Nanobody substitutions against a DUF4911 domain-containing protein

The starting design was a 122-residue nanobody lying across a largely helical face of a DUF4911 domain-containing protein from Bacteria candidate phyla. All the structures and binding outcomes here were predicted computationally, and none was measured.

Target sequence: MKNPVEPPEDTVALFVEMNEKDVHFLEMIIIAYDGVAHLRRDWFERDGRRFFKILVSPDLVDELRRILDNTKKYIQIGEIRTSL

Starting nanobody: QVQLQESGGGLVQAGDSLRLSCTTSGSIFSRSAFGWFRQAPGEEREFGASITRRGRILYADSVKGRFTISRDNAKNTVYLQMNSLKAEDTAVYYCAALTARRGRGIDPFIYWGQGTQVTVSS

In silico complex, binder last:
């Protein structure tokens, strides 16, 4: 094991409305911030809108929200929800 | 002003290999993750591969197994080795640098190169 900090039981899920074509771009951003979160590639549909799940430590939720907000400069990011 | 310099594109035949290079300044390079994207005429820009500052790699399914991204920190250069090229790989290939400044409070900056044409004839 090369990375001892992996506490999956203590994670928060955010569901981010975005286009599937931009998922790799967002994943690149998240990885560049030293893996602040984990983006799931499968999507969920609600009312004709697609949401992608991001898992993040509770301590990093505010940082992730700020990163997502800044990412709107480059890709279309819509609603960010804590539940579907 | 940050500049990314792509090179290595050209006209090749199906089955051939090409290596693309992307260079930038050492200060930008050391702070950046890099990606290769491609765009065929009339299509949206498509992700190909990325590599983080620490060397974590991500590939699009369409190129996995044929393309290899790497970085040489001594030369401030990112490479895309493209093997077993197909006609559908014909596109302008763009290097992108995602630069994070100090700490987590800094906006991501995305810098795009000018692109290099790769044309694969059958």
């Amino acid at each position: 094991m090369k990375n001892p900090v992996e506490p999956p039981e203590d994670t928060v899920a955010l569901f981010v409305e975005m286009n599937e074509k931009d998922v790799h771009f967002l994943e690149m951003i998240i990885i560049a911030y030293d893996g602040v979160a984990h983006l799931r590639r499968d999507w969920f549909e609600r009312d004709g809108r697609r949401f992608f799940k991001i898992l993040v430590s509770p301590d990093l939720v505010d940082e992730l929200r700020r990163i997502l907000d800044n990412t709107k400069k480059y890709i279309q990011i819509g609603e960010i929800r804590t539940s579907l | 002003q940050v500049q990314l310099q792509e090179s290595g594109g050209g006209l090749v035949q199906a089955g051939d290999s090409l290596r693309l290079s992307c260079t930038t300044s050492g200060s930008i390079f050391s702070r950046s993750a890099f990606g290769w994207f491609r765009q065929a005429p009339g299509e949206e820009r498509e992700f190909g591969a990325s590599i983080t500052r620490r060397g974590r790699i991500l590939y699009a399914d369409s190129v996995k197994g044929r393309f290899t991204i790497s970085r040489d920190n001594a030369k401030n250069t990112v490479y895309l080795q493209m093997n077993s090229l197909k006609a559908e790989d014909t596109a302008v290939y763009y290097c992108a640098a995602l630069t994070a400044r100090r700490g987590r409070g800094i906006d991501p900056f995305i810098y795009w190169g000018q692109g290099t044409q790769v044309t694969v004839s059958s």

Numbering runs sequentially along each chain, not by an antibody scheme. The binder's framework residues F37, E44 and F47 met target F25, K21 and H24, respectively. Its CDR2 lay against target E27, M28 and I31, with binder R53 forming a salt bridge to target D34. CDR3 covered target F25, M28, I29, A32, Y33, N70 and Y74. Every substitution was made in the binder, on the best design so far, which I'll call the template.

The first design was D107Y, in CDR3, where the aspartate had rested against target N70 and hydrogen-bonded to it. With this substitution, the binder was predicted to grip the target about as tightly as the template did. The tyrosine lay against target R66 and N70 without that hydrogen bond, while binder R102 reached target Y33 and the backbone of binder P108 bonded to N70. Gains and losses may have cancelled, and the template stayed.

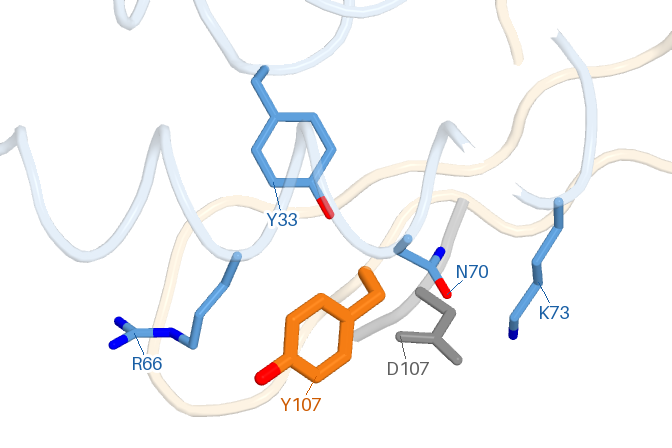
D107Y near target Y33, R66, N70 and K73, with the old side chain in gray, the new one in orange and target residues in blue. Only one of the repeated predictions is pictured each time, with dashes for its possible hydrogen bonds; the description keeps to bonds found in a majority of the models.

P108F replaced a CDR3 proline that had touched target Y33. This variant was predicted to be a far better binder than the template. The phenylalanine reached target I29, Y33, N70, T71 and Y74, its backbone hydrogen-bonded to N70, and binder F47 picked up target M28. The ring probably filled a partly hydrophobic hollow between helices, though removing proline also frees a backbone NH and may have let the loop settle. This became the template.

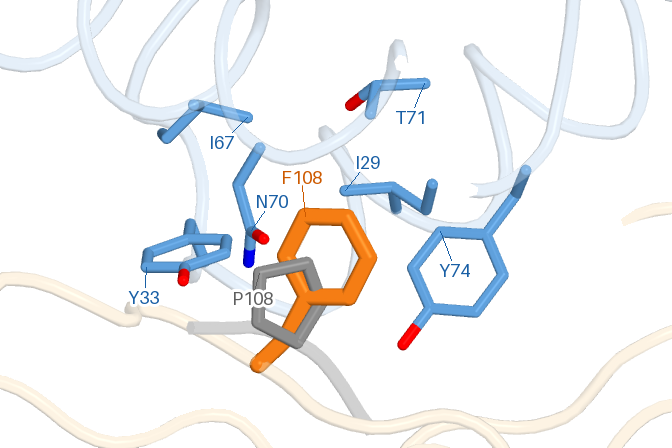
P108F with target I29, Y33, I67, N70, T71 and Y74.

R104P changed a CDR3 arginine that had no consistent contact with the target. Here the prediction was that it bound better. The proline made no lasting contact either, but binder R102 now touched target E63. Proline restricts the backbone, so it may have favored a useful loop shape, although the contacts alone cannot establish that. R104P was carried forward.

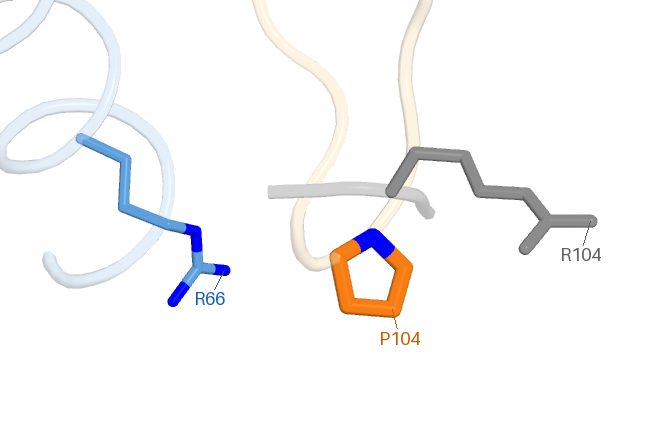
R104P near target R66, with the old binder laid onto the new pose.

Next came I106G+D107S. In the template, I106 had no regular partner, while D107 touched target N70 and formed a salt bridge with target K73. What the pair produced was weaker predicted binding. The backbone of G106 bonded to target Y33 and N70, that of S107 to Y33, and those of binder G103 and P104 to target E63 and R66. However, the salt bridge went, as did the backbone bond from binder F108 to N70. Glycine's flexibility may have cost more than the new bonds repaid. Neither substitution was kept.

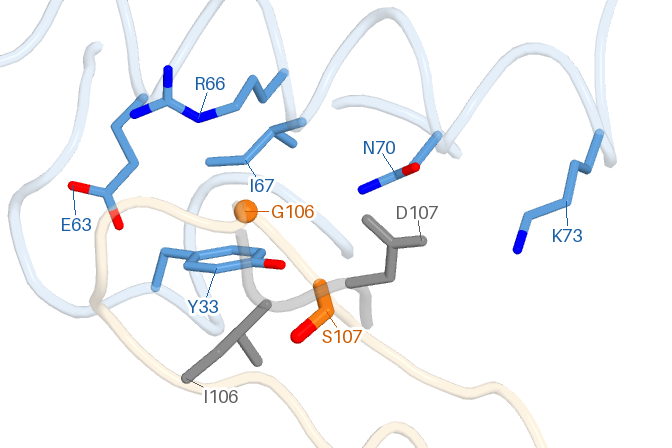
I106G+D107S with target Y33, E63, R66, I67, N70 and K73.

T52D+Y59H moved to CDR2, where T52 had sat against target I31 and Y59 had only grazed target H24. Carrying both, the binder was expected to form a far weaker interaction than the template. D52 still met I31, and H59 brushed target H24 and R41. Binder D107 gained a hydrogen bond to target N70 and binder W112 reached target F25, but binder L58 and L98 both lost target M28. Placing a charge against a hydrophobic side chain was a plausible cause, though Y59H may have contributed. The template was retained.

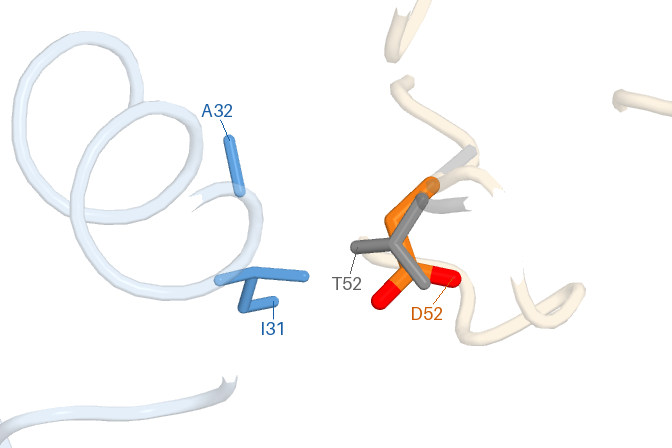
T52D with target I31 and A32.

I110V shortened a CDR3 side chain lying against target F25 and Y74. Once it was made, the modelled grip was looser than the template's. Valine kept both partners and added a backbone hydrogen bond to Y74, while binder E44 touched target K21 and binder L58 lost target M28. With one carbon fewer, valine probably filled the space by the aromatic rings less snugly. Isoleucine stayed.

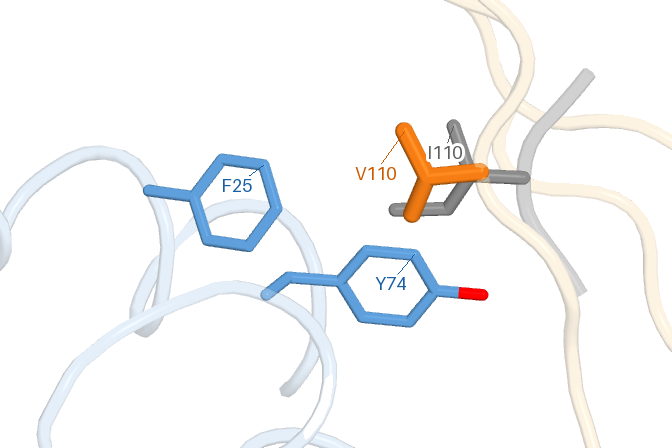
I110V with target F25 and Y74.

T52I+L98A altered the threonine beside target I31 and a CDR3 leucine covering target M28, I29 and A32. This variant came out as a far worse predicted binder than the template. I52 still touched I31, but A98 reached only M28. Binder F47 and L58 lost M28, and binder R54 lost its salt bridge to target D34. Trimming the leucine likely left a gap over the hydrophobic patch, although the bulkier residue at 52 could also have shifted CDR2. The pair was dropped.

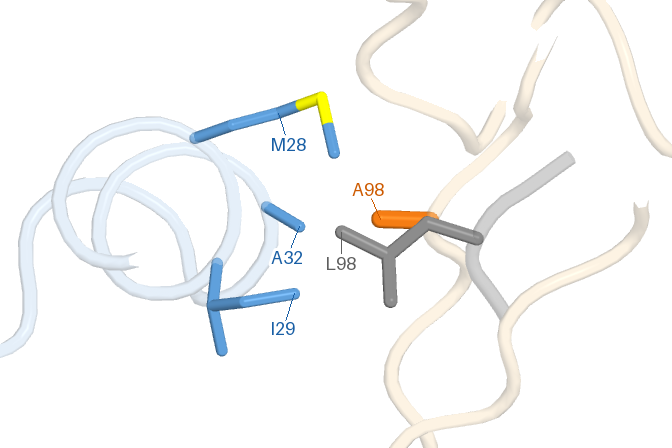
L98A with target M28, I29 and A32.

In A100W+F108A, the binder's alanine had been nestled against target A32 and Y33, and its phenylalanine had spanned target I29, Y33, N70, T71 and Y74. The computed result was far worse binding. No reliable bound arrangement emerged, so there were no new contacts to interpret. Tryptophan may have been too large for the alanine's space, and losing the phenyl ring may have added to the damage. The template stood.

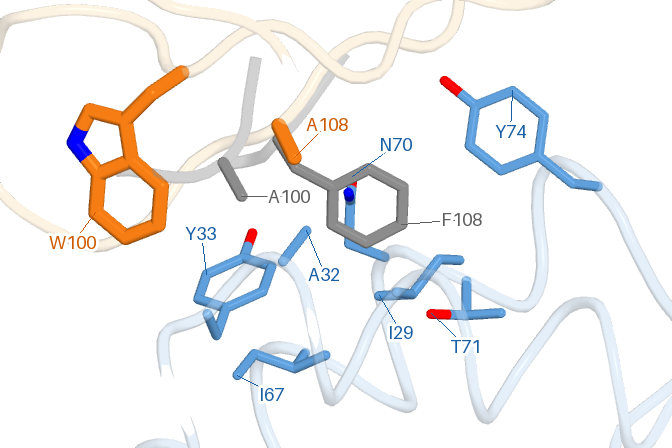
A100W+F108A with target I29, A32, Y33, I67, N70, T71 and Y74.

G105N+F108V replaced that same phenylalanine along with a glycine that just skimmed target R66. Together they produced much weaker predicted binding. N105 found no stable partner. V108 touched target Y33 and Y74 and made backbone bonds to target N70, K73 and Y74, but fell short of I29 and T71. Binder I106 gained target Y33 and R66, while binder L98 and A100 lost target A32 and binder L58 lost target M28. Either the branched valine or the loss of glycine could have distorted the loop. Neither went forward.

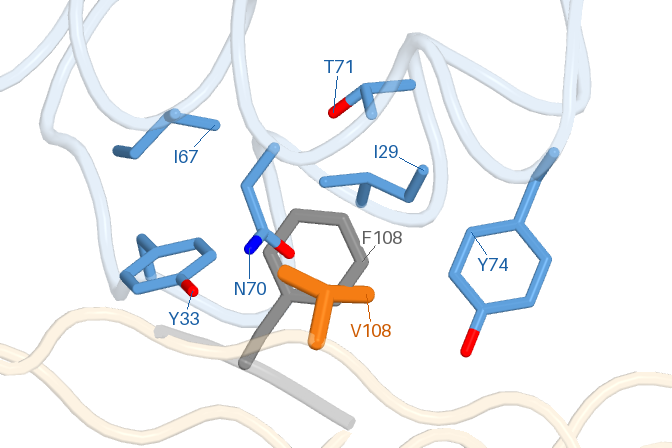
F108V with target I29, Y33, I67, N70, T71 and Y74.

D107T+F109N changed the aspartate that touched target N70 and paired with target K73, plus a phenylalanine in only marginal contact with target Y74. With these, the binder's predicted interaction was stronger than the template's. T107 lay against target R66 and I67, hydrogen-bonded to N70 and made a backbone bond to target Y33. N109 remained marginal, and binder A100 lost target A32. Threonine, with a hydroxyl and a methyl group, seemed suited to this mixed surface, but the credit could not be split between the substitutions. Both entered the template.

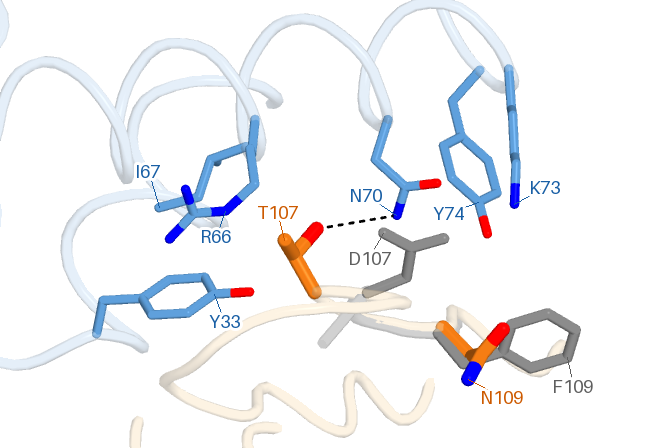
D107T+F109N with target Y33, R66, I67, N70, K73 and Y74.

T107A+F108G removed that threonine, with its contacts to target Y33, R66, I67 and N70, and the phenylalanine, which by now also reached I67. Once both were made, the binder was predicted to hold on about as tightly as the template. A107 touched N70, and the backbone of G108 bonded to Y33 and N70. Binder A100 regained target A32, binder R102 met target V36, and binder N109 bonded to target K73. Glycine may have let the backbone move in and compensate, so the ring was evidently not indispensable in this setting. The template did not change.

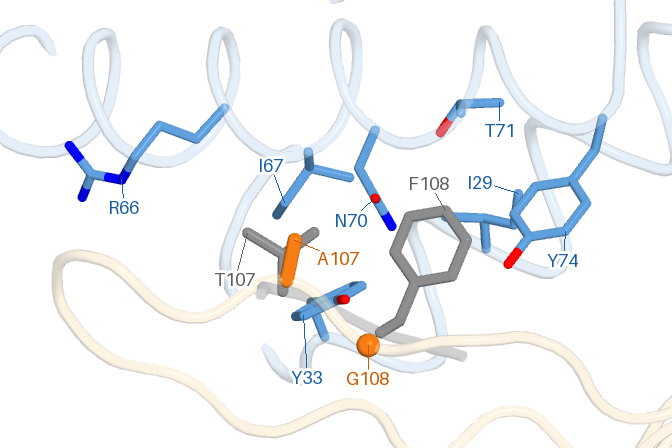
T107A+F108G with target I29, Y33, R66, I67, N70, T71 and Y74.

R56S+R102L replaced two arginines. R56 had leaned on target I31, while R102 had lain against target Y33, bonded to the backbone of target Y33 and D34, and formed a salt bridge with target E63. This variant was a far worse binder in the prediction. S56 scarcely reached I31, although binder L58 now did. L102 had no persistent contact, and binder A100 lost Y33. Leucine can supply neither the charge nor the side-chain hydrogen bonds, which made R102L the likelier culprit without isolating it. Both arginines stayed.

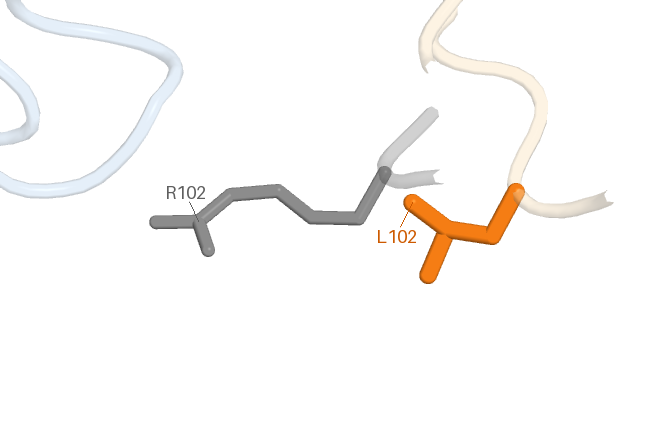
R102L, with the old binder laid onto the new pose and no target residue close enough to be drawn.

T107S took the methyl group off the threonine contacting target Y33, R66, I67 and N70. The model had it binding about the same. Serine kept the bonds to Y33 and N70 and the contact with I67, but lost R66. The backbones of binder R101 and G103 bonded to Y33 and R66, respectively, while binder R102 lost its salt bridge to target E63. The methyl group apparently mattered little, and the template was left alone.

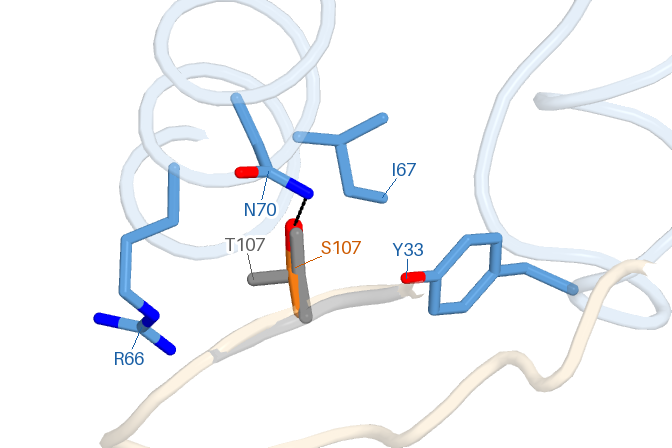
T107S with target Y33, R66, I67 and N70.

F108N put an amide in place of the ring sitting among target I29, Y33, I67, N70, T71 and Y74. What it produced was far weaker computed binding. Asparagine hydrogen-bonded to Y33, N70, T71 and the backbone of I67, and its own backbone bonded to N70 and Y74, but I29 was out of reach. Binder I106 gained target R66 and I67, and binder N109 bonded to target K73. Burying an amide means stripping away its water, a cost these bonds probably failed to repay and one that glycine had avoided. Phenylalanine was retained.

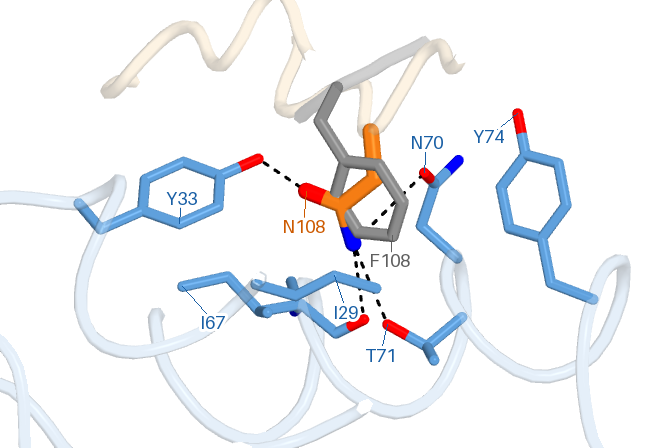
F108N with target I29, Y33, I67, N70, T71 and Y74.

R54S+T107S combined the same threonine change with replacement of the CDR2 arginine paired with target D34. Carrying these, the binder formed an interaction predicted to match the template's. S54 had no dependable contact, and S107 kept only target I67 and the backbone bond to target Y33. As before, binder R101 bonded to Y33 and binder R102 lost target E63. Since T107S alone had been neutral, the D34 salt bridge probably contributed little, as is common for exposed charge pairs. The template stayed.

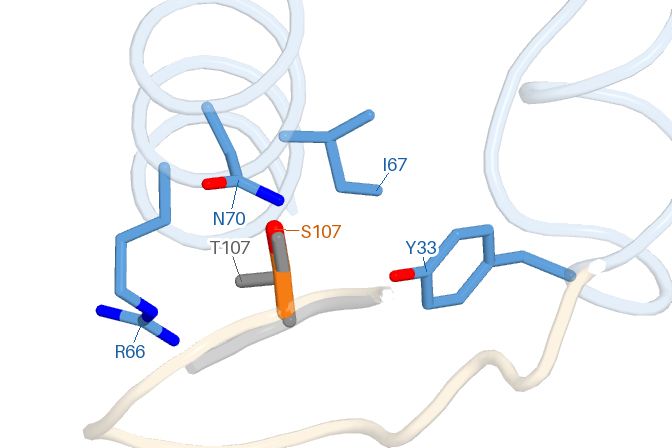
T107S with target Y33, R66, I67 and N70.

S50D+I110N changed the CDR2 serine against target M28 and the isoleucine against target F25 and Y74. With both in place, the expected grip was far looser than the template's, and the binder could not be placed with confidence. Each substitution brought a strongly polar group to a hydrophobic surface, so either could have been responsible. Neither was adopted.

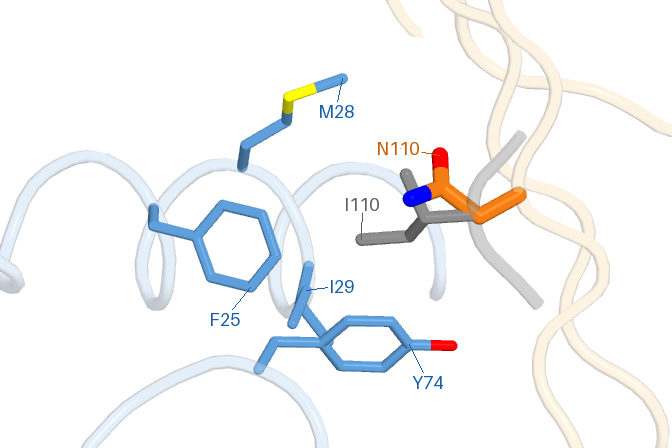
I110N with target F25, M28, I29 and Y74.

A33S altered a CDR1 alanine that only brushed target A32. The variant was predicted to be as good a binder as the template. Serine was similarly peripheral, and binder A100 regained A32. A small change at the edge seemed to make little difference, and it was not kept.

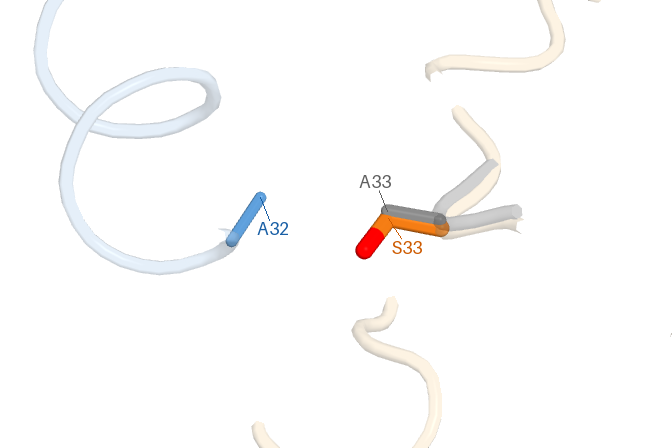
A33S with target A32.

G103Y replaced a CDR3 glycine in faint contact with target E63 and R66. By prediction, it bound about the same. The tyrosine found no steady partner and presumably faced solvent. Binder R101 made a backbone bond to target Y33 and binder I106 reached target R66 and I67, while binder F108 lost its backbone bond to target N70. The template was unchanged.

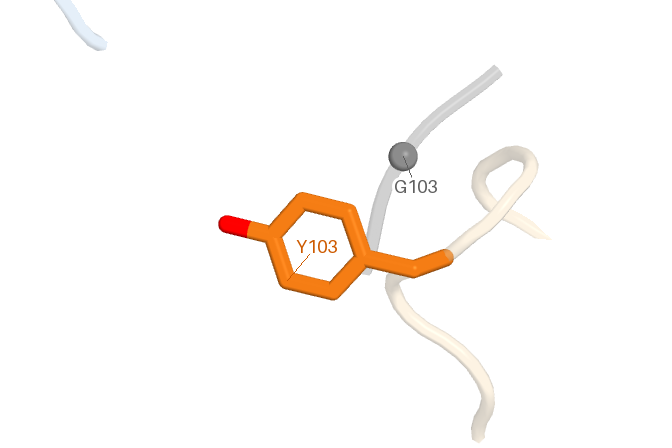
G103Y, with no target residue close enough to be drawn.

The best design overall was R104P+D107T+P108F+F109N, with all its substitutions in CDR3. It had a confidently modelled interface and was predicted to bind far better than the start.

Final nanobody: QVQLQESGGGLVQAGDSLRLSCTTSGSIFSRSAFGWFRQAPGEEREFGASITRRGRILYADSVKGRFTISRDNAKNTVYLQMNSLKAEDTAVYYCAALTARRGPGITFNIYWGQGTQVTVSS

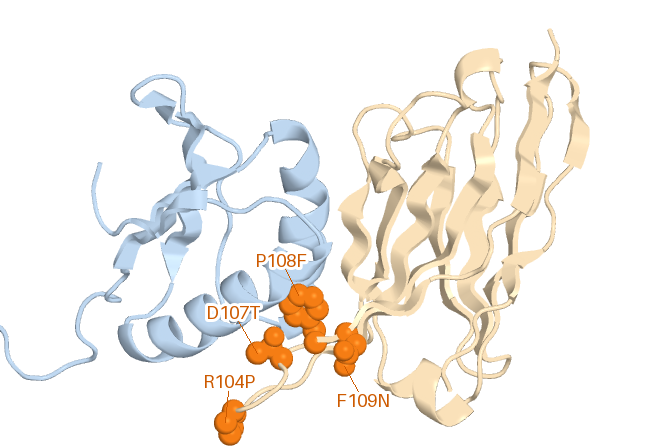
The whole final complex, with the target in pale blue, the binder in pale orange and side chains that differ from the start as orange spheres.

For this target, the predictions favored close hydrophobic cover of F25, M28, I29 and Y74, supplied by binder F37, F47, L58, L98, F108, I110 and W112. The clearest single-substitution evidence was for phenylalanine over proline or asparagine at binder 108, although glycine was tolerated there alongside T107A, and for isoleucine over valine at 110. Proline was preferred to arginine at 104, probably for loop shape. Position 107 was permissive, with threonine or serine fitting near target N70 in designs carrying N109.

Paired substitutions suggested, less firmly, keeping binder R102 by target Y33, D34 and E63, a full leucine at 98, and small uncharged residues at 50, 52 and 100. Binder positions 33, 54 and 103 accepted the changes tried. Above all, the predictions argued against putting charges or amides on the hydrophobic patch, or assuming that extra hydrogen bonds would make up for a poorer fit.